User: The target is a redox-active disulfide protein from Methanobrevibacter. The site combines a helix carrying both charged and greasy side chains with loops that expose polar groups and bare backbone. How can a nanobody cover the nonpolar parts while satisfying the polar ones?

Target: MVYKVEVFTSPTCPHCPGAVRLVEKAKEELGDALDVTIYNTAEAEAMEIARKYHIMYVPTIIIDGEIKFQGAPSYDELMAELK

Starting nanobody: QVQLQESGGGLVQPGGSLRLSCAASGSISSIDVMGWYRQTPGNQRELVATISSGGSTNYADSLKGRFTISRENAENTVYLQMNSLKPEDTAIYYCKYFAEEPGHRLAEYWGQGTQVTVSS

Predicted complex (target, then binder):
Amino acid sequence: MVYKVEVFTSPTCPHCPGAVRLVEKAKEELGDALDVTIYNTAEAEAMEIARKYHIMYVPTIIIDGEIKFQGAPSYDELMAELK
Amino acid sequence: QVQLQESGGGLVQPGGSLRLSCAASGSISSIDVMGWYRQTPGNQRELVATISSGGSTNYADSLKGRFTISRENAENTVYLQMNSLKPEDTAIYYCKYFAEEPGHRLAEYWGQGTQVTVSS
Repeated sequence: MVYKVEVFTSPTCPHCPGAVRLVEKAKEELGDALDVTIYNTAEAEAMEIARKYHIMYVPTIIIDGEIKFQGAPSYDELMAELK
Repeated sequence: QVQLQESGGGLVQPGGSLRLSCAASGSISSIDVMGWYRQTPGNQRELVATISSGGSTNYADSLKGRFTISRENAENTVYLQMNSLKPEDTAIYYCKYFAEEPGHRLAEYWGQGTQVTVSS
């Protein structure tokens, strides 16, 4: 089973680097079980994807097409969604 | 607050050209995305083209080669050059401004729209 993890960020978002680091740590531990994509909402293509998901805040973590976190979670909270 | 002023719409014959412009004013971010969406009666707004302050672009696949987006960052203005216009391009064209605001909120603003009509 592969989880699709999408992280939405912006260049000026102070909590976004922390959220990215948590997802990258999860990828190191779970390997091929995670498919991770990091989006920068300052880019035109990523902004359109964020609009279609109705994302209102950064960082936002989407897992399998659903918003799971708005803001950076704890590592334990993140891993609970990834079993 | 961001205000958007669209211009350049109108009536044109098939095969003709129009250039839309949209000037943004107010609380403008140095990192933003601007562009154009269009809407026909009974349908949702659909992407036409967007461009970031850094120059990245996004186009609807069906409009590639006919429509070109550009911007003047010093004046916070985006332009849409529309060539080889067809009757199916008839729509209200809306300017959009998108940026992160304080509090890490992603904000979007829409213009009031400008009508483009392609008819013989």

Advisor: The structures and binding outcomes here are all computational estimates, and none has been measured. Numbering runs sequentially along each chain, without an antibody scheme.

In the starting model, binder V33, T50, K96 and F98 surround M47 on the target helix, and binder Y37 hydrogen-bonds to target E48. CDR3 reaches the loops, where binder E100 hydrogen-bonds to target S10 and T12, and binder H104 and L106 pair backbone to backbone with target V58 and M56. Each candidate is compared with the parent sequence, meaning the best design so far.

User: Give me a call on T57F: keep, cut, or indifferent?

Advisor: Keep; predicted binding improves, and T57F enters the parent sequence. This CDR2 threonine only grazes target A44, and phenylalanine grazes A44 and E45. Such light contacts do not explain the gain.

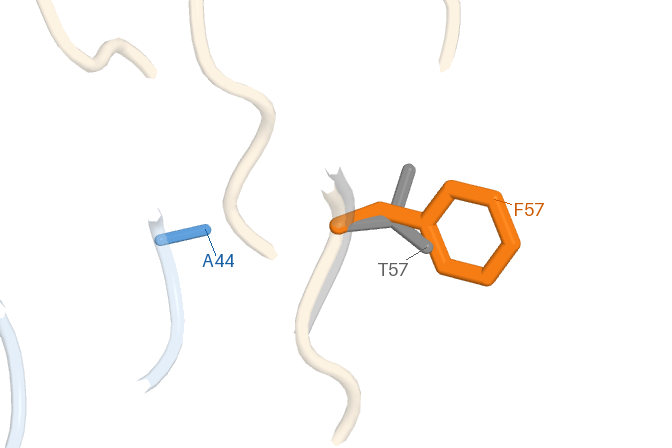
T57F beside target A44, with the old side chain gray, the new one orange and the target blue. The close-ups each come from a single predicted structure, whose polar contacts are dashed; the discussion ignores those that don't recur across predictions.

User: In what direction, if any, would G103S move binding?

Advisor: No direction; predicted binding stays put, and glycine remains. In CDR3, G103 brushes target Y57, while serine finds no lasting partner, so its hydroxyl seems to add nothing.

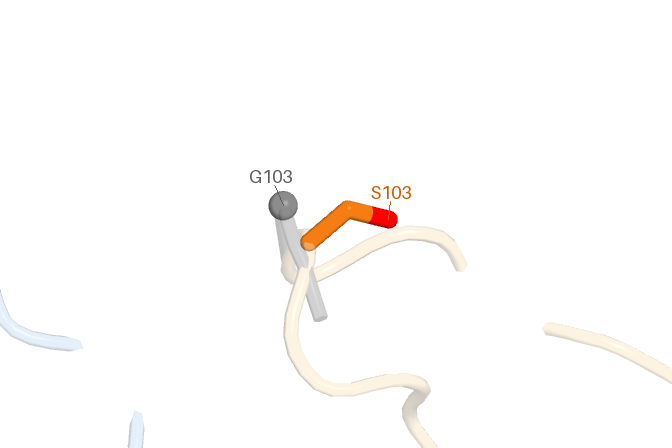
G103S, with no target residue near enough to be drawn.

User: How would you characterise the impact of T50P on the bound state?

Advisor: The modelled bound state is strongly destabilised, so T50 stays. This CDR2 threonine rests against target M47, and with proline no reliable complex emerges. Proline lacks a backbone NH and restricts the chain, which may distort the strand supporting this face.

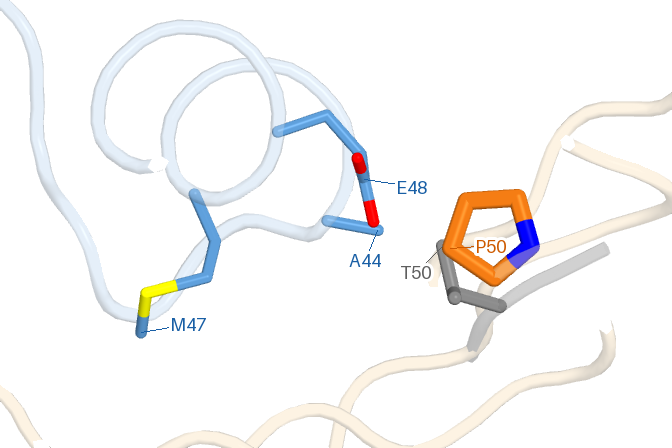
T50P with target A44, M47 and E48.

User: Relative to the parent sequence, would H104G be expected to raise or lower binding?

Advisor: Raise it, most likely, and the edit carries forward. The CDR3 histidine lies against target P14 and makes a backbone hydrogen bond to target V58. Glycine gives up the P14 contact but keeps the bond, and binder E100 gains contact with target C13. Removing bulk may let the loop settle more comfortably.

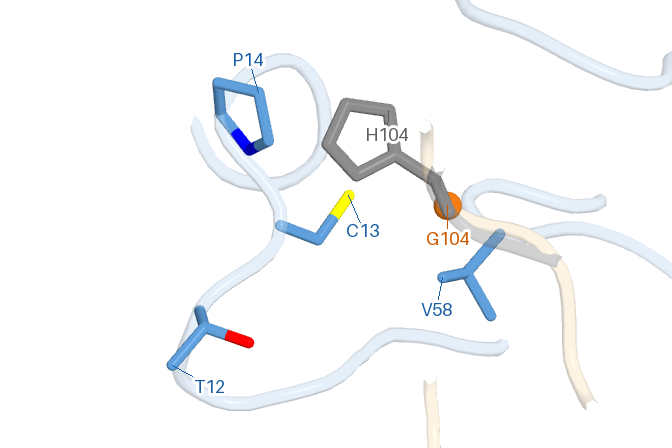
H104G with target T12, C13, P14 and V58.

User: Keep, cut, or indifferent on F98P?

Advisor: Cut; predicted binding worsens sharply. F98 in CDR3 sits against target T41 and M47, whereas the proline candidate cannot be placed with confidence. It probably both removes nonpolar cover from the methionine and strains the base of the loop.

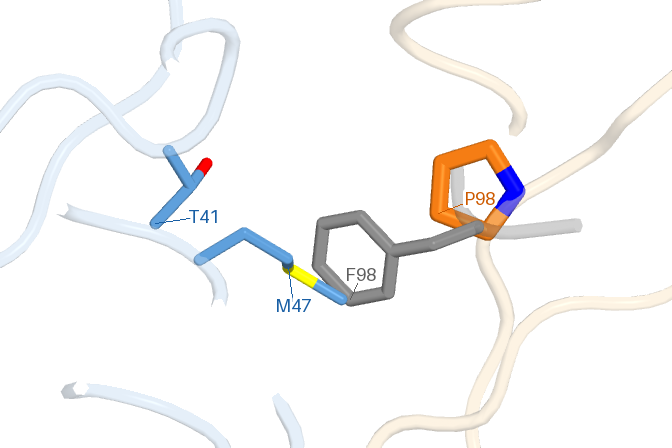
F98P with target T41 and M47.

User: Which way, if any, would F57Y/K96S/F98M move binding?

Advisor: Upward in the prediction, and all three edits join the parent sequence. Binder position 57 skims target A44 with either ring. Binder K96 touches target M47 but puts a positive charge near target R51, while serine makes no stable contact. At binder 98, methionine keeps target M47 and trades T41 for R51.

Elsewhere, binder E100 gains target V58, while binder L47, T50 and L106 lose target E48, M47 and I55, respectively. Relief of charge repulsion and a more flexible nonpolar side chain are both plausible causes, but no single edit can take the credit.

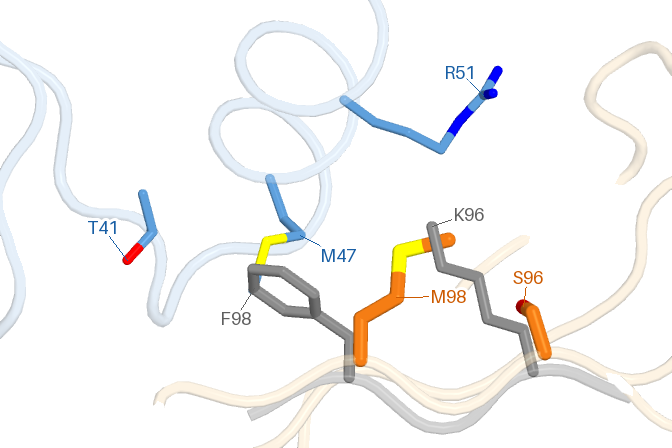
F98M and K96S with target T41, M47 and R51.

User: What does Y57F do to the bound state?

Advisor: The computed bound state is essentially unaltered, so the binder keeps Y57. Either ring makes only glancing contact with target A44. The hydroxyl looks dispensable, which points to the K96S/F98M pair as the source of the preceding gain.

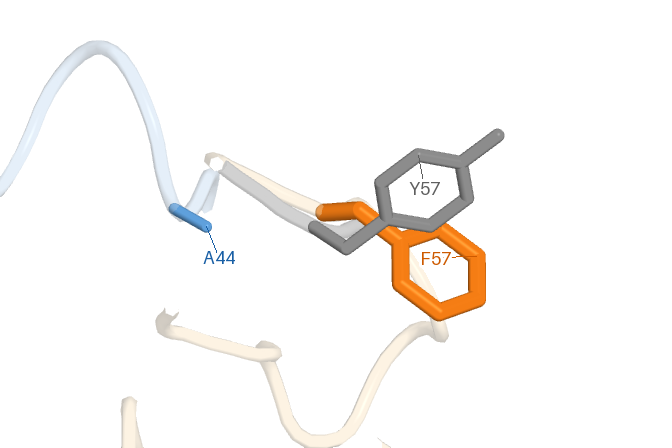
Y57F beside target A44.

User: Would S52A be expected to raise or lower binding?

Advisor: Neither; predicted binding is about unchanged, and S52 stays. This CDR2 serine lies at the fringe of target A42, E43 and A44. Alanine settles against E43, but the added contact brings no evident benefit.

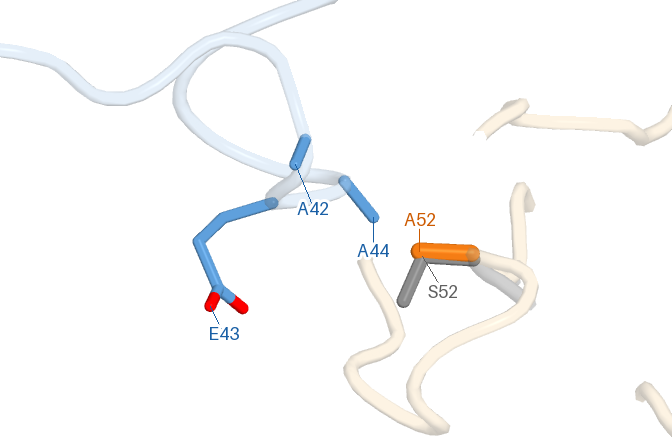
S52A with target A42, E43 and A44.

User: What is your call on N58S: keep, cut, or indifferent?

Advisor: Indifferent; predicted binding is flat, and N58 remains. Both small polar side chains at this CDR2 position meet target A44 and E45. Binder L47 picks up target E48 and binder L106 picks up target M47, so extra contacts need not mean a better design.

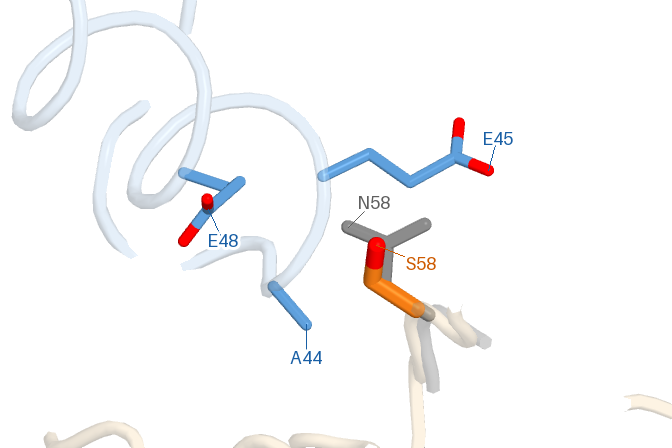
N58S with target A44, E45 and E48.

User: In what direction, if any, would I31R move binding?

Advisor: None; computed binding holds level, so I31 stays. The CDR1 isoleucine contacts target A42. Arginine reaches both P11 and A42, and binder L106 gains target T41. The hydrocarbon stem of arginine may simply stand in for isoleucine, with no salt bridge to reward the charge.

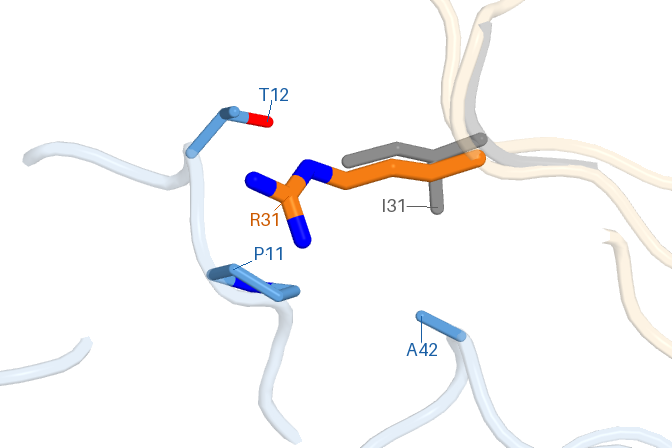
I31R with target P11, T12 and A42.

User: How would you characterise the impact of S52Y/S56G/E108P on the bound state?

Advisor: It is predicted to be severely destabilised, and none of the edits is kept. In the parent sequence, binder S52 lightly touches target A42 through A44, binder S56 hydrogen-bonds to target E43 and the A44 backbone, and binder E108 leans on target R51. The candidate has no dependable bound arrangement. Crowding by tyrosine, loss of the S56 hydroxyl and a proline constraint in CDR3 could each contribute, but their effects cannot be separated.

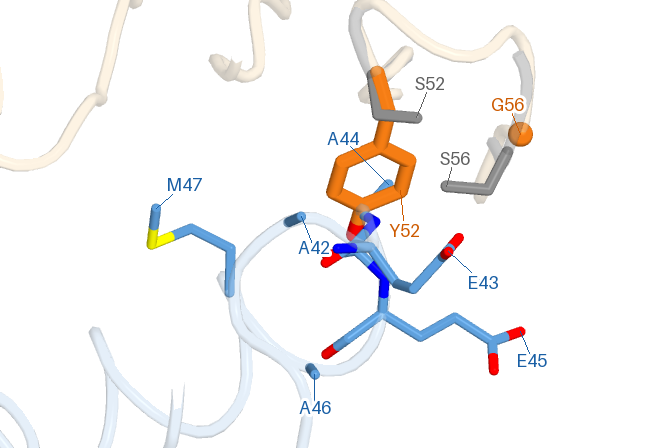
S52Y and S56G laid onto the parent sequence's pose, with target A42 through M47.

User: Would you expect G104A to raise or lower binding?

Advisor: Neither; it is expected to leave binding much the same, and glycine stays. Alanine preserves the backbone hydrogen bond to target V58 and also nestles against that residue, while binder E100 loses its own V58 contact. There appears to be room for a methyl group.

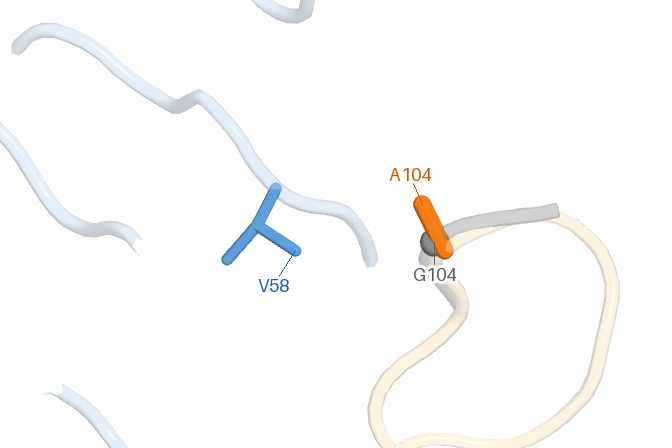
G104A beside target V58.

User: Give me a call on M98E.

Advisor: Cut; predicted binding worsens greatly. Binder M98 lies across target M47 and R51, and glutamate yields no convincing complex. Pairing with the arginine might look attractive, but burying a carboxylate beside methionine probably costs too much in lost hydration. That fits the acceptance of both phenylalanine and methionine here.

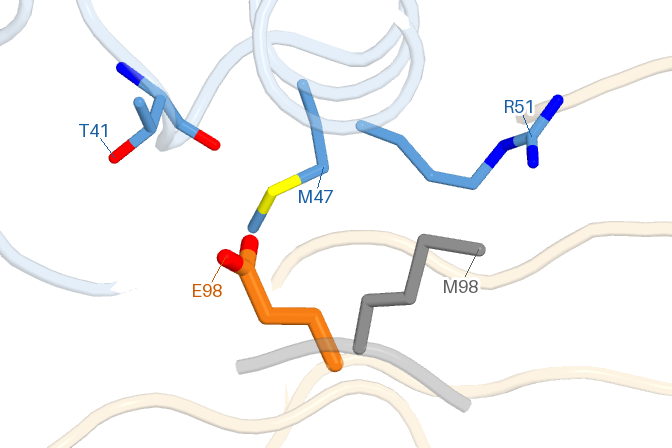
M98E laid onto the parent sequence's pose, with target T41, M47 and R51.

User: Which way, if any, would G103V move binding?

Advisor: Upward, by prediction, and V103 enters the parent sequence. Glycine scarcely reaches target Y57, whereas valine presses against target T12. Binder L47 gains target E48 and binder L106 gains target M47 and I55, although binder E100 loses target V58. Since serine makes no difference here in an earlier parent sequence, the benefit may come from valine's nonpolar bulk or the way its branching shapes the loop.

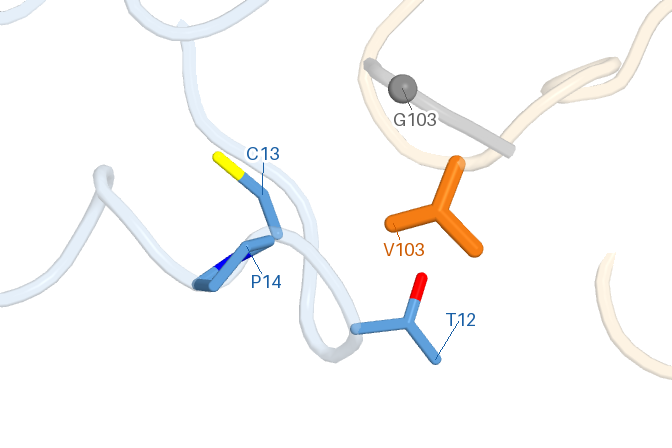
G103V with target T12, C13 and P14.

User: How does S52F/N58G/L106W affect the bound state?

Advisor: The modelled bound state is greatly destabilised, so the parent sequence stands. Binder S52 contacts target E43, and binder N58 contacts target A44 and E45. Binder L106 fits among target M47, I55, M56 and V58 while bonding to the M56 backbone. With these edits, the nanobody's placement becomes uncertain. Tryptophan may overfill the leucine's niche, but the added ring or the glycine in CDR2 could also be responsible.

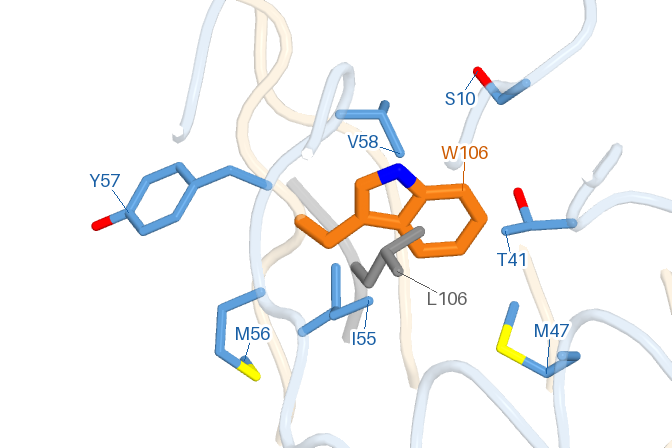
L106W with target S10, T41, M47 and I55 through V58.

User: Relative to the parent sequence, would G104I raise or lower binding?

Advisor: Lower it, by a large predicted margin, so glycine stays. Isoleucine touches target P14 but loses the backbone hydrogen bond to target V58. Binder V103 also loses target T12 and binder L106 loses target M47 and I55, though binder E108 gains target R51. With glycine and alanine comparable and histidine less favorable, the likely reading is that bulk hinders backbone pairing, especially when it branches close to the main chain.

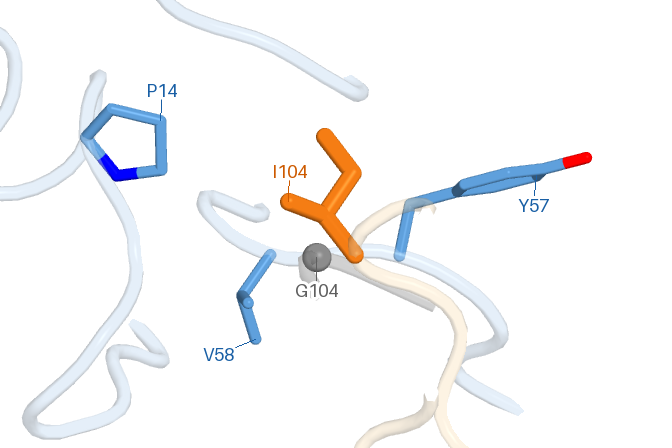
G104I with target P14, Y57 and V58.

User: Which design comes out best overall?

Advisor: The one carrying T57Y/K96S/F98M/G103V/H104G, which is predicted to bind far better than the start and has a confidently modelled interface.

Final nanobody: QVQLQESGGGLVQPGGSLRLSCAASGSISSIDVMGWYRQTPGNQRELVATISSGGSYNYADSLKGRFTISRENAENTVYLQMNSLKPEDTAIYYCSYMAEEPVGRLAEYWGQGTQVTVSS

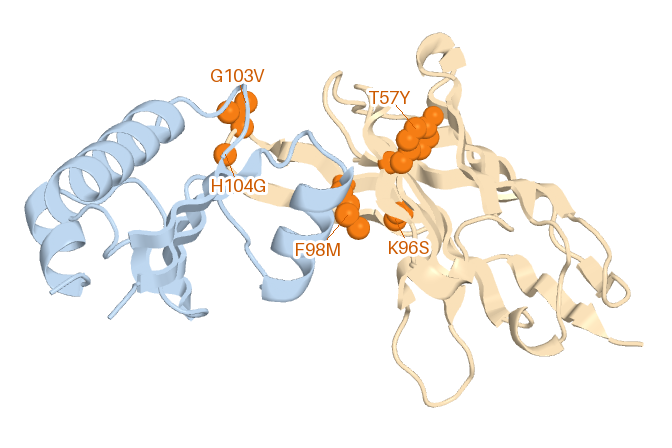
The whole final complex, with the target pale blue, the binder pale orange and side chains that differ from the start as orange spheres.

User: What does this target want from a binder?

Advisor: The predictions favor nonpolar cover for target M47, supplied by binder V33, M98 and L106, with polar partners around it. Binder Y37 hydrogen-bonds to target E48 and R51, binder S56 to target E43 and the A44 backbone, and binder E100 to target S10 and T12, though none of these three is tested alone.

Along the target loops, they favor backbone pairing from binder 104 and 106 to target V58 and M56, with glycine or alanine at 104, leucine at 106 and valine at 103. An aromatic ring at binder 57 helps for unclear reasons, and serine at 96 with methionine at 98 is favored as a pair. Binder 31, 52 and 58 tolerate the single edits tried.

The predictions disfavor proline at binder 50 or 98, a negative charge at 98 and branched bulk at 104. Both combinations that put a large ring at binder 52 also fare badly, although the ring's own share of that loss is unknown.